Engineer: The target is a TetR family regulatory protein from Allokutzneria, with this sequence: MPRQTQEQLTAEIVAIAGRLFGAQGYGATSVQQIADAMGYSKAAVLYHFPSKDTLLAAVLDEAASIINTIVDDAAARAGDDARRHAVQRYVDLALTRSELGSLLDISGRHAEVRALAEAGMRLRELLRADDSPEAGVRVDMALWGVMFTARVTAADHDTTRAAMVRAAMDLLKIKG

The starting design is a 67-residue minibinder: PSFYFFGFYTSEEIKELLKQLEEVMRESGNPELYREFRRIKRAYESGRIDAQELHRALYELIMAFDN

Co-folded model of the target and the binder:
């Protein structure tokens, strides 16, 4: 009995693929493993995503889209409010999709790698306090700290979230 | 790790971040903070601390830099 839309199924495949890619690496993950994790046949997964490469592209494209949305939504705000909002959203992304921050093979020739890099550059530009090299380092430290903490943090998400937001805001010199 | 997502730094990207932060600390005019930065950097480069310990130590250093 089909209880899921094609959109729901596609999103689930991308989510599982992203999790496995993050946990064990792109090279070590097979379409069979993704299918097994979902309880699907390999053929069913390949119907939606003809190759592991198209799955990786979808995972990267989703990450870029989420980051671009964070930046676009912040653009409707001003000053430190925009930066604070973006930090909160980035921390939420890290906590719900911690697998996306894991090592991916960047030697690949994916257009989506460039799209993610461009989205990331937009986020960095939004978050930096000014054009100084110090501001750039502070953004890098904040983003690194958020994503690394999300991957290693156990259970209490609410307490962890607040601490991550506070630490990132301190690095970025955002009031509030 | 892929850092196109901004959250993960390869060992090469960590080396570049350390180079940039060293310049920031050197230009700060605070020789105690610069000396402490150098100690942390050497501990990481020698393998005495890992990337998580490095980030925590650098975070504390930057907070001290801010007062």
């Amino acid at each position: 009995m089909p209880r899921q839309t094609q959109e729901q199924l596609t999103a689930e495949i991308v989510a599982i693929a992203g999790r496995l890619f993050g946990a064990q690496g792109y090279g070590a993950t097979s379409v069979q493993q993704i299918a097994d994790a979902m309880g699907y046949s390999k053929a069913a997964v390949l119907y939606h995503f003809p190759s592991k490469d198209t799955l990786l592209a979808a995972v990267l494209d989703e990450a870029a889209s989420i980051i671009n949305t964070i930046v676009d939504d912040a653009a409707a705000r001003a000053g430190d409010d925009a930066r604070r909002h973006a930090v909160q959203r980035y921390v939420d992304l890290a906590l719900t999709r911690s697998e996306l921050g894991s090592l991916l093979d960047i030697s690949g020739r994916h257009a989506e790698v460039r799209a993610l890099a461009e989205a990331g550059m937009r986020l960095r530009e939004l978050l930096r306090a000014d054009d100084s090299p110090e501001a750039g380092v502070r953004v890098d430290m904040a983003l690194w700290g958020v994503m690394f903490t999300a991957r290693v943090t156990a259970a209490d998400h609410d307490t962890t979230r607040a601490a991550m937001v506070r630490a990132a805001m301190d690095l970025l010199k955002i009031k509030g | 790790p892929s850092f196109y997502f901004f959250g993960f730094y390869t060992s090469e990207e960590i080396k570049e971040l350390l180079k940039q932060l060293e310049e920031v600390m050197r230009e700060s005019g605070n020789p105690e903070l610069y000396r402490e930065f150098r100690r942390i950097k050497r501990a990481y480069e020698s393998g005495r601390i890992d990337a998580q310990e490095l980030h925590r130590a650098l975070y504390e250093l930057i907070m001290a830099f801010d007062n």

Where does it sit?

Analyst: On a largely helical surface. Binder helices 1 and 3 cover target V137, M141, W144, F148 and L171, while binder D66 forms a salt bridge with target R138. The binder's N-terminal loop reaches toward target I67 and L116. Throughout, I67 and all higher-numbered residues belong to the target. The structures and binding effects are all model predictions, and experiments might show something different.

Engineer: Call the best design at each step the parent. What does L54R do to complex formation?

Analyst: Complex formation is predicted to be disfavoured, so the parent stays. Binder L54, in helix 3, lies against target W144. The mutant cannot be placed reliably, so its contacts are unknown, but a charged arginine is plausibly a poor substitute for leucine against that ring.

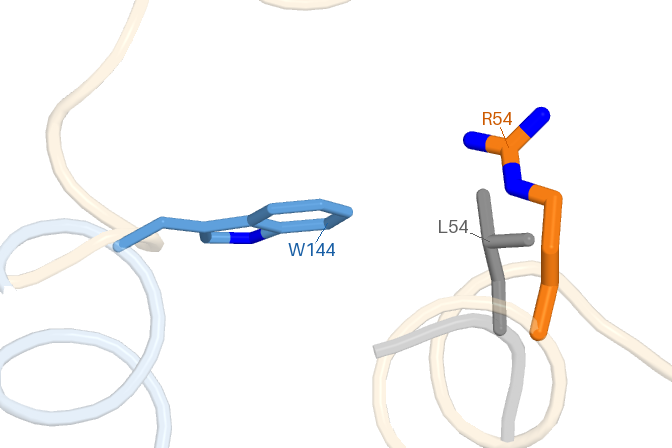
L54R laid onto the parent's pose, with the old side chain gray, the new one orange and target W144 blue. Only one of the repeated predictions is pictured each time, with dashes for its possible hydrogen bonds; a bond that most other predictions lack is treated as absent in the text.

Engineer: Where does Y4I+A51D+Q52F fall: stronger binder, weaker binder or no change?

Analyst: A stronger binder by prediction, and the new parent. In the loop, Y4 has no lasting contact, whereas I4 meets target L104. In helix 3, F52 keeps glutamine's contact with target F148, now ring against ring, and position 51 only grazes W144 either way. Added nonpolar packing may explain the gain, but no single edit can take the credit.

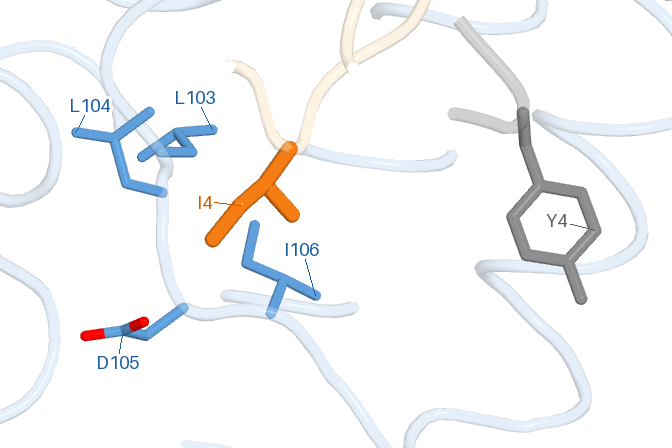
Y4I with the old binder laid onto the new pose, beside target L103, L104, D105 and I106.

Engineer: Does E13G make the association less stable?

Analyst: No, it is predicted to become far more stable, and G13 is carried forward. Neither residue at this helix 1 position holds a contact with the target, but the binder repositions. Its I4 gains target D140, F5 gains I106 and F8 gains L103, while Y9 loses its packing and hydrogen bonds with D140. Removing a charge or loosening the helix may let the loop settle differently, though the contacts do not establish why the gain is so large.

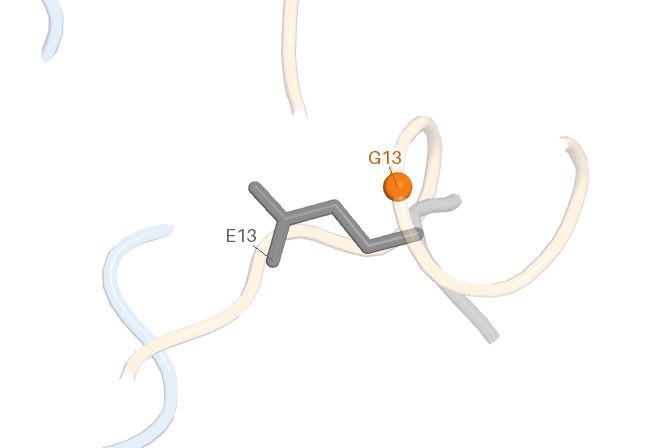
E13G, with no target residue near enough to be drawn.

Engineer: If we make I4Y+F6P+F52Y, do we lose affinity?

Analyst: Yes, predicted affinity falls, and the edits are dropped. Binder I4 rests on target D140 and W144, whereas Y4 only brushes A117 and R124. In the same loop, F6 contacts I67, Y90, L116, G120 and L143; proline keeps just G120 and the backbone hydrogen bond to Y90. Y52 still meets F148. Poorer loop packing is a likely cause, although the edits are not separated.

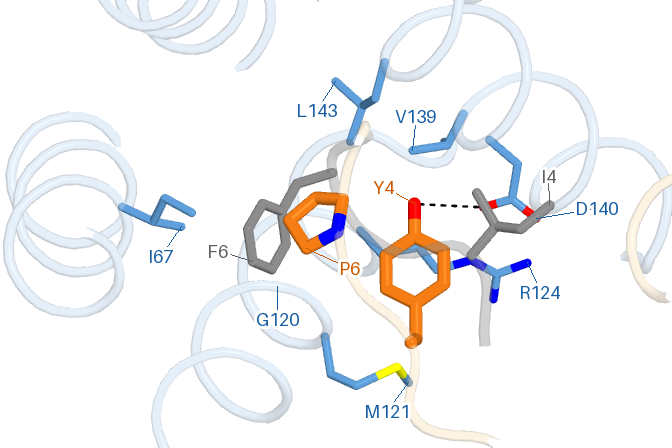
F6P and I4Y among target I67, G120, R124, D140 and L143.

Engineer: Is binding enhanced by Q20N?

Analyst: No, it is predicted to be diminished, so Q20 stays. This helix 1 glutamine lies against target V137, which asparagine, one methylene shorter, scarcely reaches. Binder Y9 also loses a backbone hydrogen bond to target I106. Since both side chains are amides, length seems to be what matters.

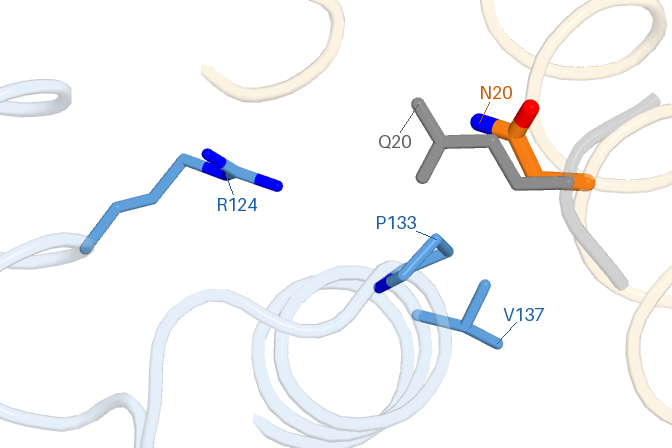
Q20N near target R124, P133 and V137.

Engineer: Would F5Q+Y9Q+S11K count as affinity maturation?

Analyst: No, it erodes computed affinity and is set aside. Binder F5 contacts target I106, L116 and A117, while Q5 meets A117 and M121. Q9 hydrogen-bonds to W144 but lacks the backbone pairing that Y9 makes with L104 and I106. K11 loses the backbone hydrogen bond from S11 to target S107. Together these polar replacements appear to peel the loop away from that stretch of the target.

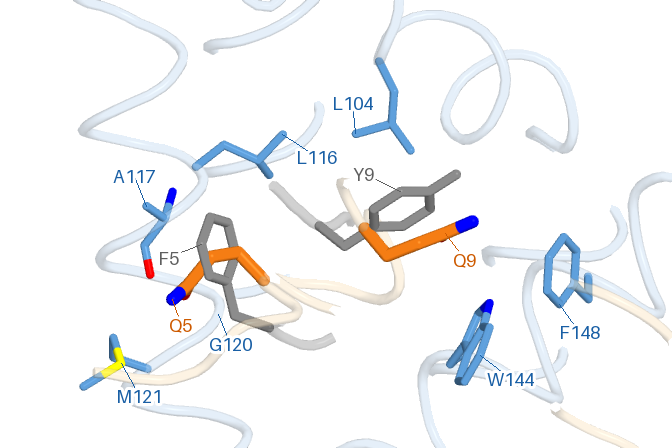
Y9Q and F5Q with target L104, L116, A117, M121 and W144.

Engineer: How does F8Y affect complex formation?

Analyst: It is predicted to be disfavoured, and F8 is retained. This loop phenylalanine sits among target L100, L103, L104, I106 and L116. With tyrosine the pose changes, and the ring lies by G101, S102, L104 and D105, hydrogen-bonding to D105. In this parent, the new bond apparently fails to repay the lost hydrophobic packing and a broken backbone bond between binder Y9 and L104.

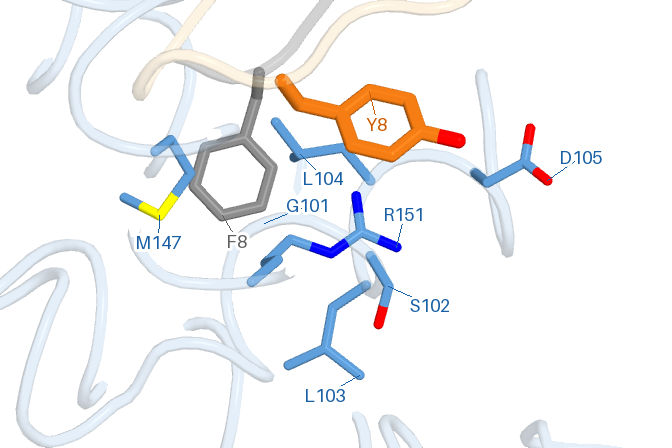
F8Y beside target G101, S102, L103, L104 and D105.

Engineer: Is E27R+F65M stronger, weaker or unchanged?

Analyst: Stronger in the prediction, and it becomes the parent. Position 27 in helix 1 makes no persistent contact before or after, and position 65 in helix 3 only skims target E134 and R138 either way. Binder M63 gains D170, but so do several weaker mutants, so the contacts leave this gain unexplained. The loop also sits differently in this parent, with F5 on target A117, G120 and M121, and Y9 again bonded to the D140 backbone.

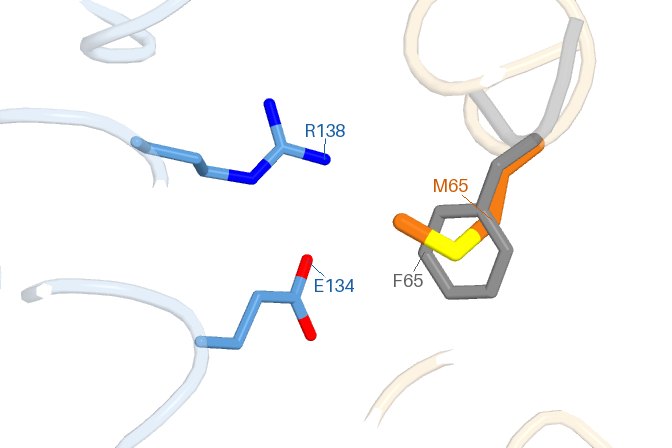
F65M next to target E134 and R138.

Engineer: Does I4R+F5Y destabilise the association?

Analyst: No, modelled stability is about the same, so the parent stands. Binder R4 gives up isoleucine's contact with target D140 and comes near R124, another positive charge. Y5 keeps A117 but not G120 or M121. These look like losses, which suggests that this end of the loop has some latitude.

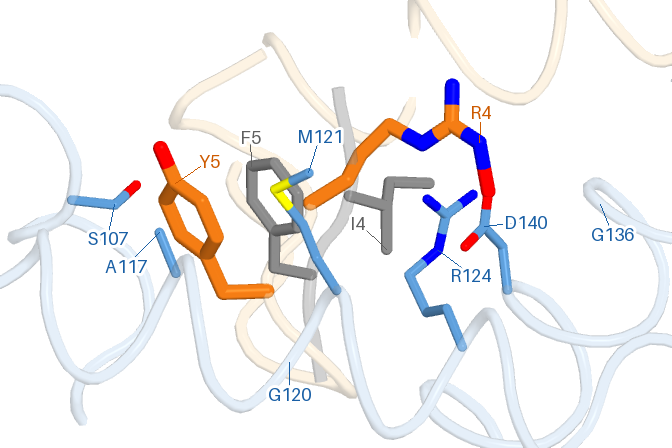
F5Y and I4R with target A117, G120, M121, R124 and D140.

Engineer: Do we lose affinity with F6I+F8Y?

Analyst: No, predicted affinity is kept, though without a gain the edits are not adopted. Binder I6 retains target I67, L116 and the backbone bond to Y90, and trades packing on Y90 and G120 for L100 and M147. Y8 keeps L104, exchanges L116 for G101 and bonds to D105. The cost of F8Y thus seems to depend on context, either the accompanying edit or the changed parent.

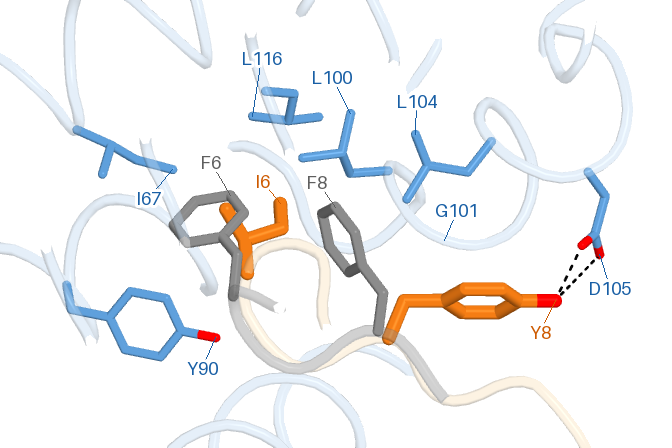
F6I and F8Y among target I67, Y90, L100, L104, D105 and L116.

Engineer: Does L54Y enhance binding?

Analyst: No, computed binding is diminished, and L54 remains. Tyrosine loses leucine's contact with target W144, and binder F5, F6 and F8 each lose some packing too. With arginine also unfavourable, this position seems to suit a compact aliphatic side chain better than a larger one with a polar tip.

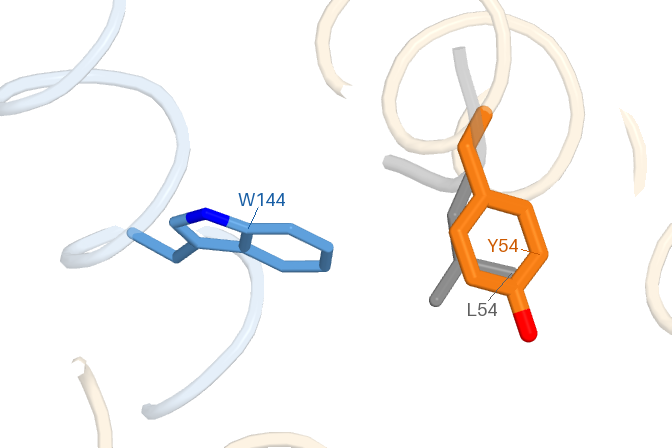
L54Y beside target W144.

Engineer: Is F6P+M63K an affinity-maturing change?

Analyst: No, predicted affinity stays flat and the parent is unchanged. Binder P6 keeps target I67, G120 and the backbone bond to Y90, but no longer packs against Y90 or L116. In helix 3, K63 loses methionine's contacts with D170 and L171. Neighbouring rings may compensate in the loop, since binder F3 picks up G120 and F5 picks up I67 and L100.

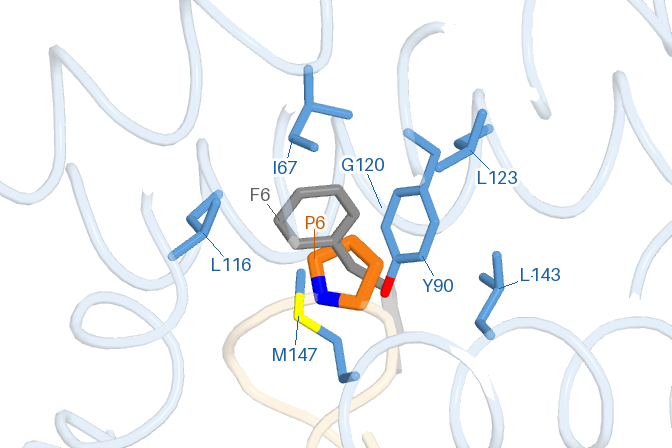
F6P near target I67, Y90, L116 and G120.

Engineer: What is expected of complex formation with F5L+Y9E+H55D?

Analyst: It is predicted to be strongly disfavoured, and none of the edits is kept. Binder H55, in helix 3, hydrogen-bonds to the backbone of target M141 and G145 and also lies against W144 and F148; D55 hardly reaches G145. E9 loses tyrosine's hold on D140 and W144, L5 loses the contacts of F5, and the binder shifts. Carboxylates are costly to strip of water on such a nonpolar surface, which may explain the drop, but the blame cannot be divided.

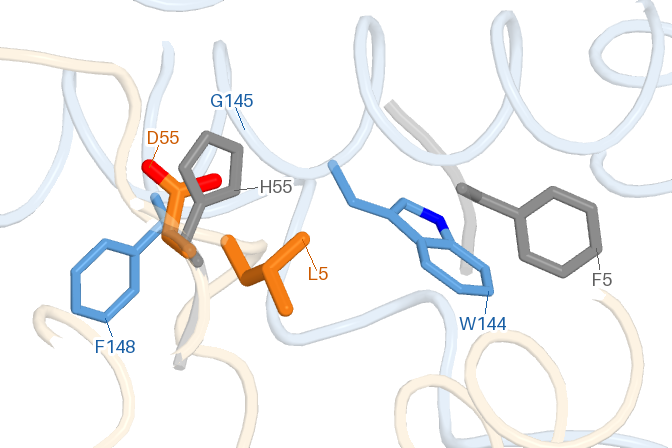
F5L and H55D with the old binder laid onto the new pose, showing target W144, G145 and F148.

Engineer: Which bin takes Y9W+L21N+F52W: stronger, weaker or no change?

Analyst: A far weaker binder by prediction, so the parent holds. In an altered pose, W9 leaves tyrosine's place at target D140 and W144 for G101, F148 and R151. In helix 1, polar N21 only grazes V137, where leucine packs. W52 still meets F148, and binder F6 loses its backbone bond to Y90. A displaced loop and reduced hydrophobic cover could both contribute.

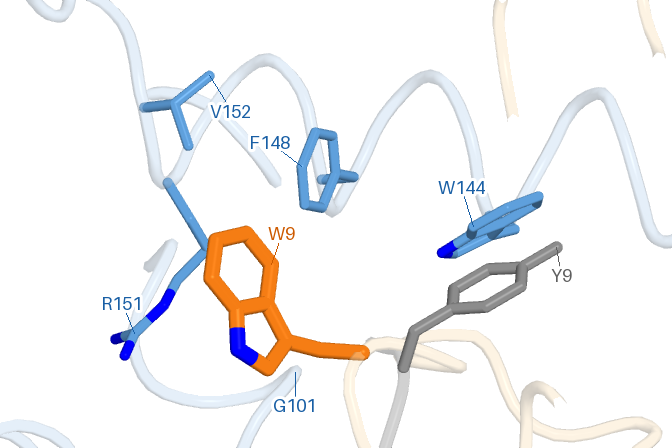
Y9W with the old binder laid onto the new pose, showing target G101, W144, F148 and R151.

Engineer: Is the association less stable with I4H+F6P?

Analyst: No, its computed stability is much the same, and the parent is kept. Binder H4 loses target D140 and just brushes A117. P6 again holds I67, G120 and the backbone bond to Y90, while F5 gains L104 and V113 and Y9 gains a hydrogen bond to D140. The loop seems able to repack around proline, so F6P need not be what harms I4Y+F6P+F52Y.

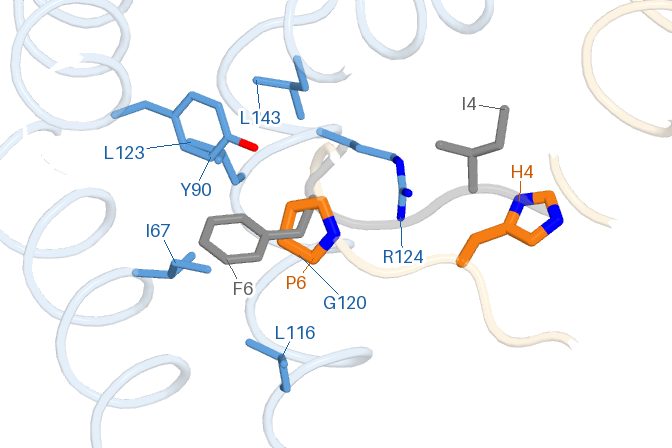
F6P and I4H with target I67, Y90, L116, G120 and R124.

Engineer: Does G7F+H55Y cost affinity?

Analyst: No, affinity is expected to hold level, and the parent stays. Binder G7 makes only glancing contacts, while F7 reaches target Y90, L100, L116 and M147. The pose moves and F6 loses I67, so the added ring may simply redistribute the loop's packing. Y55 still covers M141, W144 and G145, without histidine's hydrogen bonds or its F148 contact. The two edits might also offset each other.

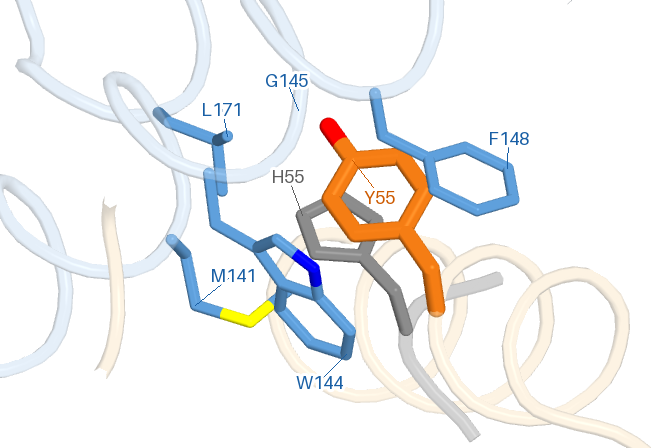
H55Y in the double mutant, with target M141, W144, G145 and F148.

Engineer: Is binding enhanced by H55Y alone?

Analyst: No, predicted binding is essentially unaltered, so H55 stays. Tyrosine again packs against target M141, W144 and G145 while losing F148 and the hydrogen bonds. Those bonds therefore look dispensable when an aromatic ring fills the space, and G7F appears to add little in the double mutant.

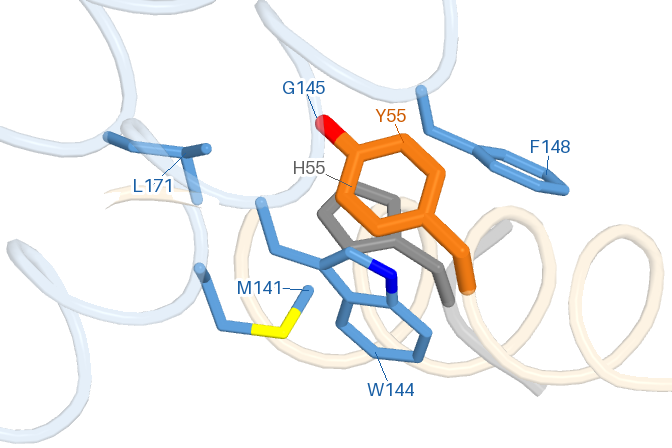
H55Y alone, with target M141, W144, G145 and F148.

Engineer: Which design is best overall?

Analyst: The one carrying Y4I+E13G+E27R+A51D+Q52F+F65M, which has a confidently modelled interface and is predicted to bind far better than the start: PSFIFFGFYTSEGIKELLKQLEEVMRRSGNPELYREFRRIKRAYESGRIDDFELHRALYELIMAMDN

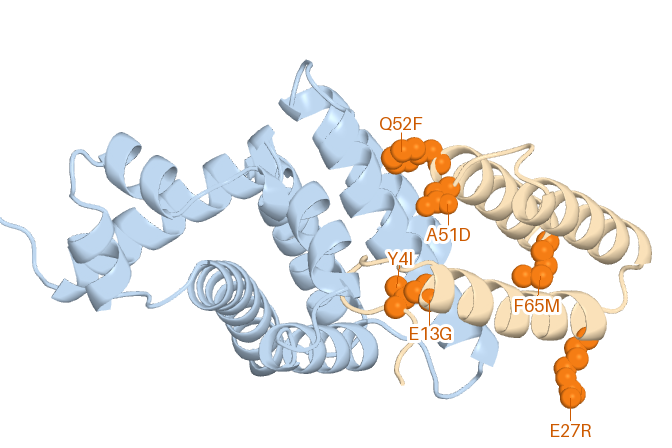
The whole final complex, with the target pale blue, the binder pale orange and side chains that differ from the start as orange spheres.

Engineer: What does this target want from a binder?

Analyst: The predictions favour nonpolar cover over target V137, M141, W144, F148 and L171. Binder I14, L17, L21, F52, L58, Y59 and I62 supply much of it, though none is edited in isolation. Single edits support leucine at 54, glutamine's reach at 20 and a ring, histidine or tyrosine, at 55. At the edge, binder D66 pairs with target R138 and K173.

In the loop, they favour F8 against target leucines, Y9 on W144 and a backbone bond from position 6 to Y90, while positions 4 to 7 tolerate some variation. G13 and the pair R27 and M65 help despite little direct contact. The predictions argue against large, polar-tipped residues at 54, a shorter side chain at 20, and combinations that put polar or acidic groups in place of the packing side chains at 9, 21 or 55.